Side-chain swaps in a nanobody against a DUF192 protein

A tryptophan on a target loop, modelled with aromatic side chains of the binder gathered around it, is the landmark of this site. The target is a DUF192 domain-containing protein from Candidatus Parvarchaeota, and the binder is a 125-residue nanobody. Every structure and binding effect here is computed, not measured.

Target sequence: MKERCDFYKNRKIIAKEVKYCRSFSSKVLGLMFTSSPGQGAFLPDVKDIHMNFVRFELRVIWLDKNFKVVHQTIARKWRLYNGPEEAQHVLELPVDKRYNIKVGDKLEIKIYGNKK

Starting nanobody: QVQLQESGGGLVQAGGSLRLSCTTSGFTSSLSAMSWFRQAPGEEREFVGAIWWINGSTYYADSVKGRFTISRDNAKNTFYLQMNSLKTEDTAVYYCAAYVWWRGENDRLRFDTYWGQGTQVTVSS

The predicted pose of the binder on its target:
Amino acid sequence: MKERCDFYKNRKIIAKEVKYCRSFSSKVLGLMFTSSPGQGAFLPDVKDIHMNFVRFELRVIWLDKNFKVVHQTIARKWRLYNGPEEAQHVLELPVDKRYNIKVGDKLEIKIYGNKK
Amino acid sequence: QVQLQESGGGLVQAGGSLRLSCTTSGFTSSLSAMSWFRQAPGEEREFVGAIWWINGSTYYADSVKGRFTISRDNAKNTFYLQMNSLKTEDTAVYYCAAYVWWRGENDRLRFDTYWGQGTQVTVSS
């Protein structure tokens, strides 16, 4: 059972079954070496991201410590992207889906499937 | 301070071989990956290949797969690109890049990329 998370805006779900990357190794790996982004990945306590060994583009959303969206971009393969100074977390999503997420939005997270 | 220095570039005939080296200093424990990029005049920098430092997994751009091989020598802190069956379209400045991590302020995982200065490879017909 792997940890997943859902994201909400104004109590409406906007992304679900996102991989929750709790461990240091999962934050470094992210979606590396996979053939598909699946439902995306959430990287808590990460400011910068790399696209090394990631086989696809990703929509990258930076969140501050209060889960407010402070920046977003489409990340290309084999590049590094530094987050804004206030960025605390990263949410990576597939590019082939539309998400109603804009800079300034406040998101809520629900984590589930956690193992002790 | 992390530093990268490429060497081994030069002039070679089409069909020939060259081996590029990238010597690293100033870090070892924070390294996550190394890569080679190349850039021809007037073009964007192009990915050539990379190695994931922990397990040695390699990946190559389609244009070089089967002809180029990446390897490393941890004892010498050196990262190699063996280029075989060279073509004129392989002519470019080749750059190595190192991807490092650290824990920054507010316990945030940080990444950075260090680039070498480049080494010229020229393949003549």

Numbering runs sequentially along each chain, not by an antibody scheme. At the start, the nanobody's framework and CDR2 loop meet that tryptophan, Trp78, and CDR2 also covers a hydrophobic target patch including Met32, Phe33 and Phe53. CDR3 lies along the target's Asp45 to His50 and reaches its helical Phe24.

1. Q: Imagine the starting nanobody with W101I+D107N. How would its affinity compare? A: It is predicted to be lower, so the start remains the working design. In CDR3, Trp101 rests against the target's Phe24, while Asp107 only grazes its Asp45. The mutant cannot be placed reliably on the target. Losing the aromatic contact is a plausible cause, but this pair does not separate the swaps.

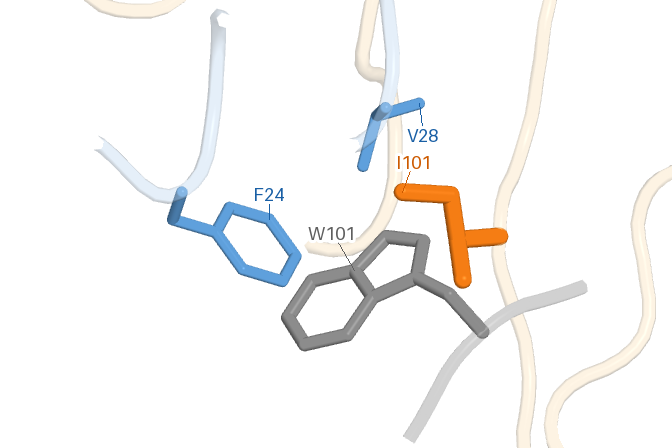
W101I beside target Phe24 and Val28, with the old side chain gray, the new one orange and target residues blue. Here and below, any dashes link polar atoms that lie close in one sampled model; the text counts only contacts that most of the models share.

2. Q: Would R108H+L109S outcompete the working design? A: No, it is predicted to lose. In CDR3, Arg108 hydrogen-bonds to the backbone of target Glu85 and Ala87. Its neighbour Leu109 nestles against the target's Phe24, Lys27 and Val46 and pairs backbone to backbone with Asp45 and Lys47. The mutant has no dependable pose; either shorter side chain might loosen this stretch.

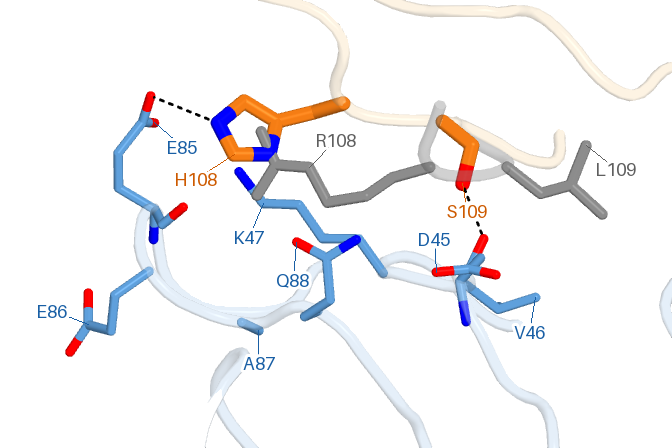
R108H+L109S near target Asp45 to Lys47 and Glu85 to Gln88.

3. Q: Should I worry that W52S+Y99L might wreck binding? A: No, predicted binding improves greatly, and both swaps enter the working design. In CDR2, Trp52 spans the target's Val28, Leu29, Met32, Phe33 and Phe53, whereas Ser52 keeps only Phe53. In CDR3, Leu99 retains Tyr99's contact with target Asn52 and adds His50. Elsewhere, binder Ser57 gains target Phe33, and binder Phe111 leaves Leu80. Smaller side chains may let the loops settle better, though neither swap can take the credit alone.

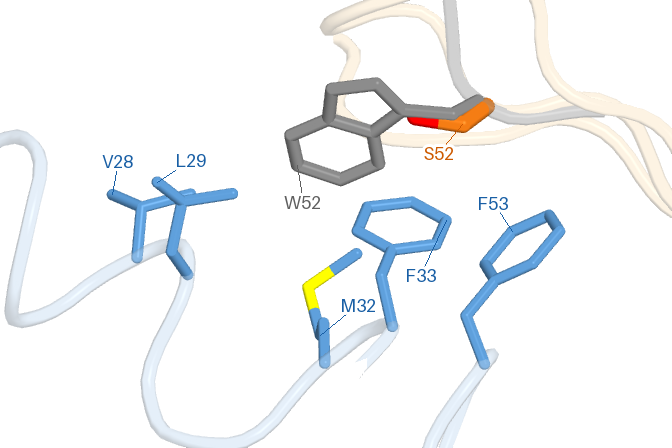
W52S among target Val28, Leu29, Met32, Phe33 and Phe53.

4. Q: Could you say whether F111N is a favourable change? A: It is predicted to be strongly unfavourable and is dropped. Phe111 in CDR3 lies against the target's strand residues Asp48 and His50, and its backbone hydrogen-bonds to Asp48 and Asn82. With asparagine, no trustworthy complex emerges. The ring probably supplies packing that a small amide cannot.

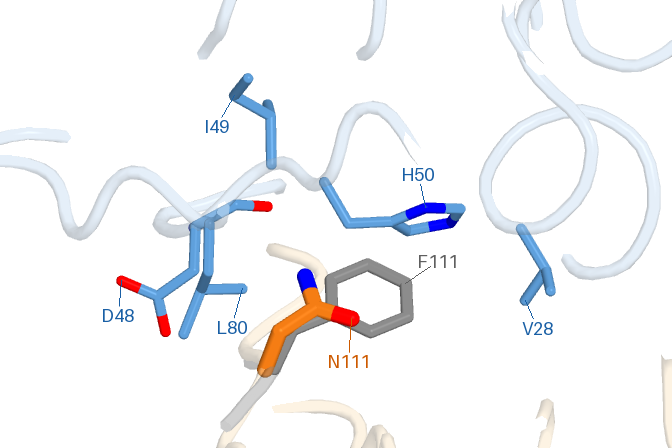
F111N laid onto the earlier pose, near target Val28, Asp48, Ile49, His50 and Leu80.

5. Q: Suppose the only difference is L99Q. What happens to affinity? A: Computed affinity falls, so leucine stays. Leu99 in CDR3 presses on the target's His50 and Asn52; glutamine keeps the His50 contact and hydrogen-bonds to Asn52. That bond may not repay the cost of stripping water from a polar side chain.

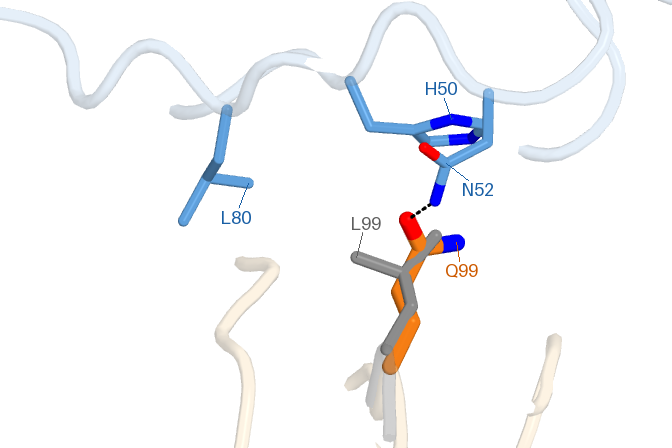
L99Q with target His50, Asn52 and Leu80.

6. Q: Would the S32G mutant beat the working design to the target? A: No, it is expected to bind less well. Ser32 in CDR1 just brushes the target's Val28, and glycine makes no lasting contact. So small a loss explains little, although glycine could also make the loop floppier.

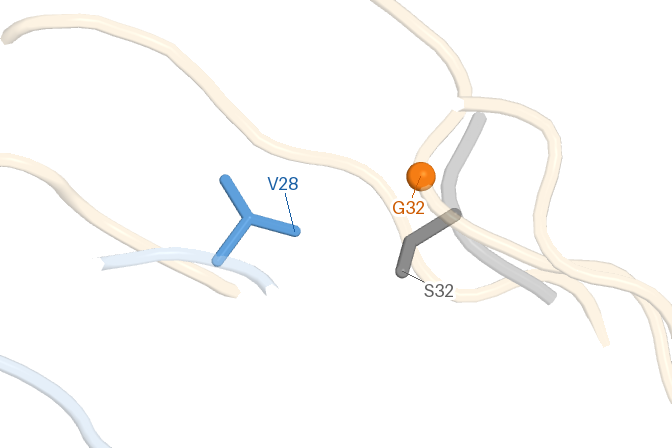
S32G beside target Val28.

7. Q: Is there reason to fear that A33S spoils binding? A: No, modelled binding is far better, and the swap is carried forward. Ala33 in CDR1 scarcely reaches the target's Asn52 and Phe53, while serine hydrogen-bonds to Asn52. Binder Arg108 also gains target Asp45, and binder Ser57 loses Phe33. The likely benefit is a hydroxyl that finds a polar partner while adding little bulk.

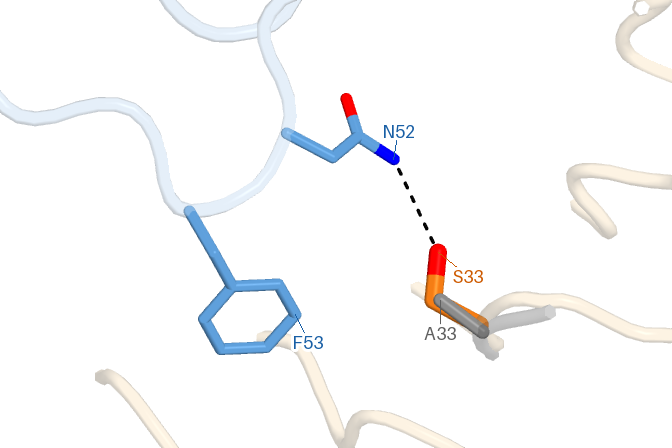
A33S with target Asn52 and Phe53.

8. Q: Does S35L+F111N favour binding? A: No, the prediction is far worse, and neither swap is kept. Ser35 in CDR1 lies at the fringe of target Asn52, while Phe111 in CDR3 sits on Asp48 and His50. The mutant's placement is uncertain. F111N already does great harm alone, so little can be learned about S35L.

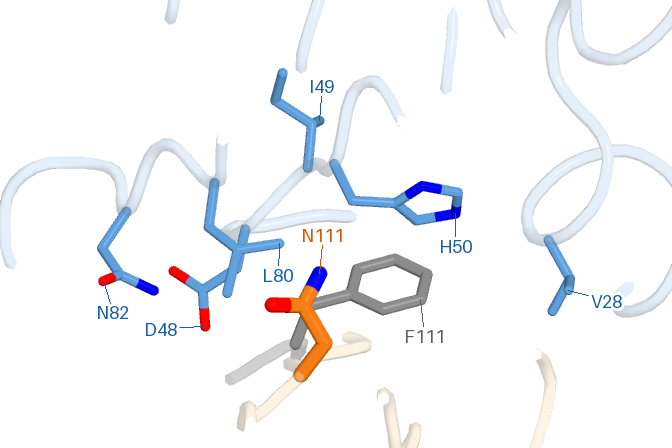
F111N among target Val28, Asp48, Ile49, His50, Leu80 and Asn82.

9. Q: Picture the working design with only D107N. How does affinity compare? A: It is predicted to be roughly unchanged, and Asp107 stays. Either residue at this CDR3 position merely skims the target's Asp45, so the charge seems unimportant. This points to W101I as the trouble in the first mutant, although the background has since changed.

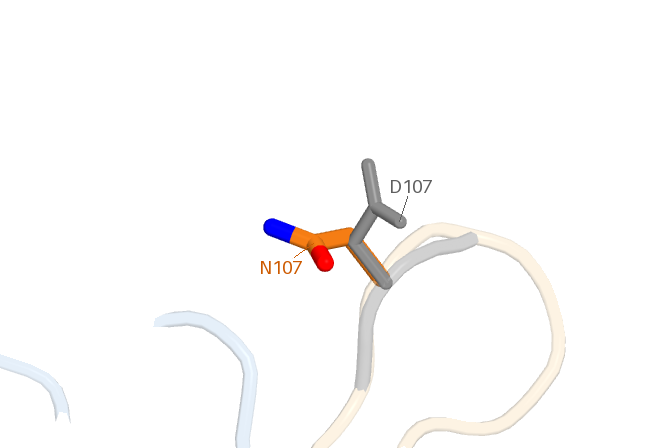
D107N, with no target residue near enough to draw.

10. Q: Would S33D+D112P win a contest with the working design? A: No, it is predicted to lose badly. Ser33 in CDR1 bonds to the target's Asn52, and Asp112 in CDR3 hardly meets its Leu80. No reliable pose is found for the mutant. Aspartate may bury a charge, or proline may distort CDR3, and the two cannot be told apart.

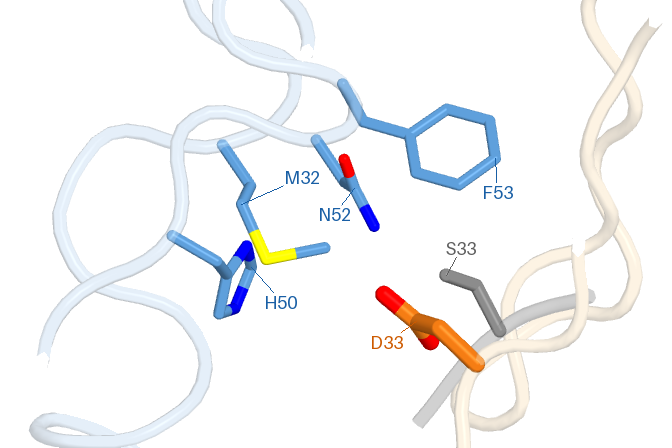
S33D near target Met32, His50, Asn52 and Phe53.

11. Q: Should I worry about S35G+R108K? A: Yes, binding is predicted to worsen, and the pair is set aside. Gly35 in CDR1 gives up a faint contact with target Asn52. In CDR3, Lys108 keeps arginine's packing and its bond to target Ala87, but loses the hydrogen bond and salt bridge modelled here with Glu85. Backbone bonds from binder Asn106 to target Gln88 and binder Phe111 to target Asn82 also vanish. Arginine's broader bonding group may matter, but glycine could share the blame.

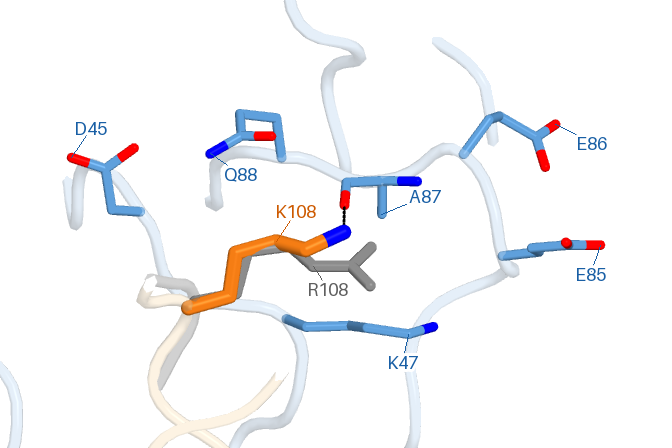
R108K with target Asp45, Lys47 and Glu85 to Gln88.

12. Q: Imagine a version differing only by S52V. Where would its affinity stand? A: Far lower, by prediction, so serine remains. Ser52 in CDR2 now touches the target's Phe33 and Phe53; valine keeps only Phe33. Binder Ser33 loses its bond to target Asn52, and binder Ile54 leaves Leu29 and Met32. New packing elsewhere, including binder Phe37 on target Trp78, does not compensate. The branched side chain may push CDR1 and CDR2 out of place.

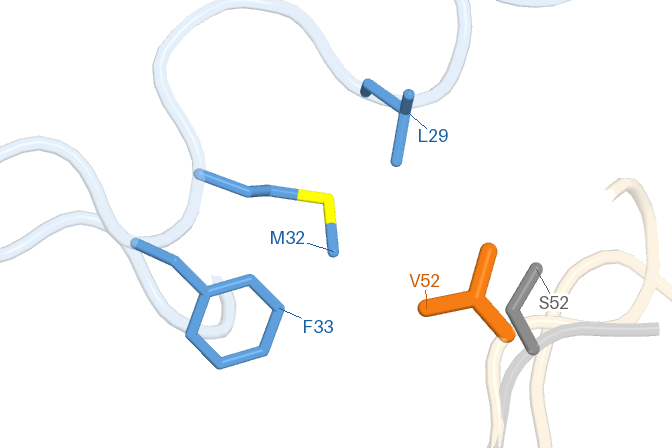
S52V near target Leu29, Met32 and Phe33, with the old binder laid onto the new pose.

13. Q: What would N106K alone do to affinity? A: Predicted affinity is comparable, and the working design stands. Asparagine and lysine at this CDR3 position both bond to the target's Gln88 through their backbone, which presumably makes the side chain secondary.

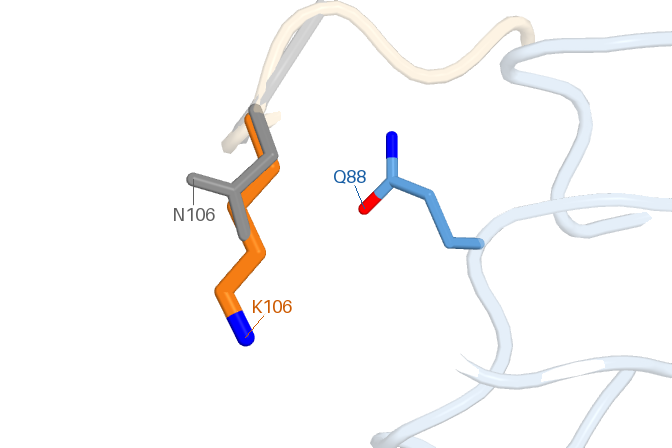
N106K beside target Gln88.

14. Q: Would N106R outcompete the working design? A: Plausibly not; they are computed to be evenly matched, so Asn106 stays in CDR3. Arginine preserves the backbone bond to target Gln88 and adds side-chain bonds to Gln88 and the backbone of Glu85. These bring no evident gain, perhaps because pinning a flexible side chain has its own cost.

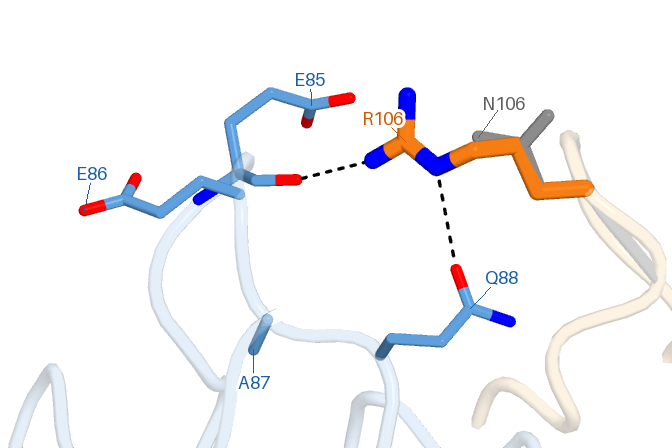
N106R with target Glu85, Glu86, Ala87 and Gln88.

15. Q: Need I be concerned that S32I harms binding? A: No, it is predicted to enhance binding and joins the working design. Ser32 in CDR1 now only grazes target His50, whereas isoleucine rests on the helical Val28. Binder Phe111 gains target Val28 and Ile49 but loses its bond to Asn82, and binder Arg108 and Leu109 release target Asp45 and Val28, respectively. Together with S32G, this suggests that hydrophobic reach helps here.

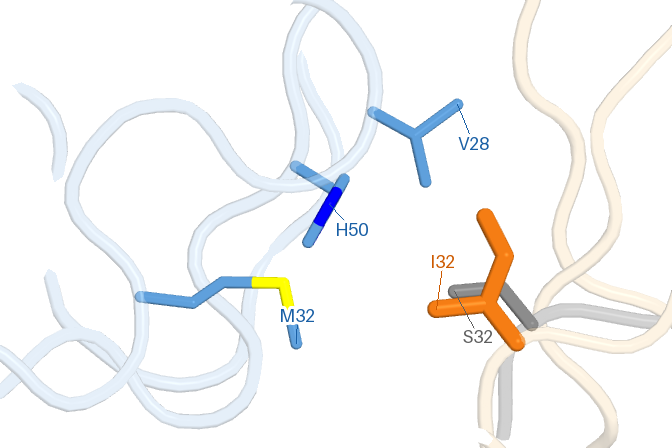
S32I near target Val28, Met32 and His50.

16. Q: Could you tell me whether S33F is favourable? A: It is modelled as highly unfavourable and is not kept. Phenylalanine in CDR1 touches the target's Met32, His50, Asn52 and Phe53 but cannot make serine's hydrogen bond to Asn52. Binder Ser52 loses target Phe33, and binder Ile54 loses Leu29 and Met32. The ring probably wedges CDR2 away from its patch.

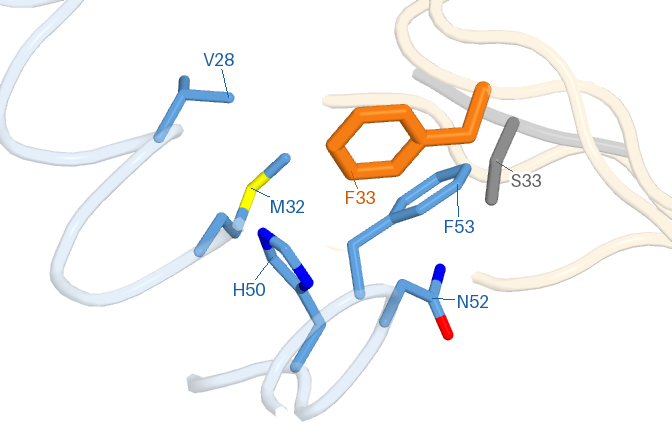
S33F among target Val28, Met32, His50, Asn52 and Phe53.

The best design overall carries S32I+A33S+W52S+Y99L. Its interface is confidently modelled, and it is predicted to bind far better than the start.

Final sequence: QVQLQESGGGLVQAGGSLRLSCTTSGFTSSLISMSWFRQAPGEEREFVGAISWINGSTYYADSVKGRFTISRDNAKNTFYLQMNSLKTEDTAVYYCAALVWWRGENDRLRFDTYWGQGTQVTVSS

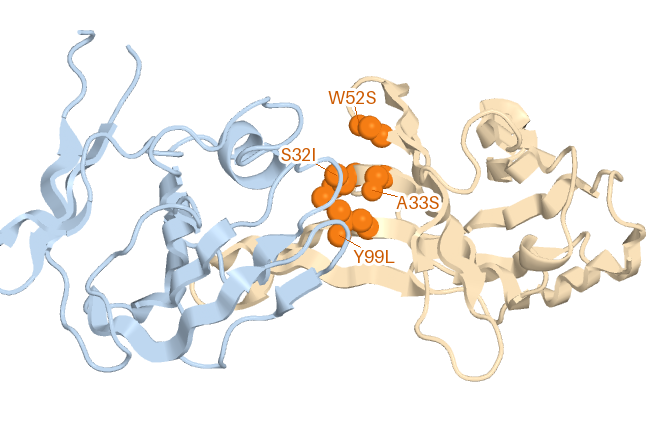
The whole final complex, with the target pale blue, the binder pale orange and side chains that differ from the start as orange spheres.

Q: What does this target want from a binder? A: Around the target's His50, Asn52 and Phe53, the predictions favour compact binder residues: a small hydrogen-bonding serine at 33, serine at 52 and nonpolar leucine at 99. They also favour a hydrophobic side chain at 32 to meet target Val28.

In CDR3, they support keeping aromatic Phe111 and, on less direct evidence, Trp101, Arg108 and Leu109. Positions 106 and 107 tolerate the swaps tried. Binder Phe47, Ala50 and Tyr59 cover target Trp78, and binder Arg110 forms a salt bridge with Asp48, but these positions are untested.

The predictions argue against glycine at binder position 32, a bulky ring at 33, valine at 52 and polar amides at 99 or 111. Extra contacts alone are a poor guide, because a side chain that touches more of the target can cost its neighbours their hold.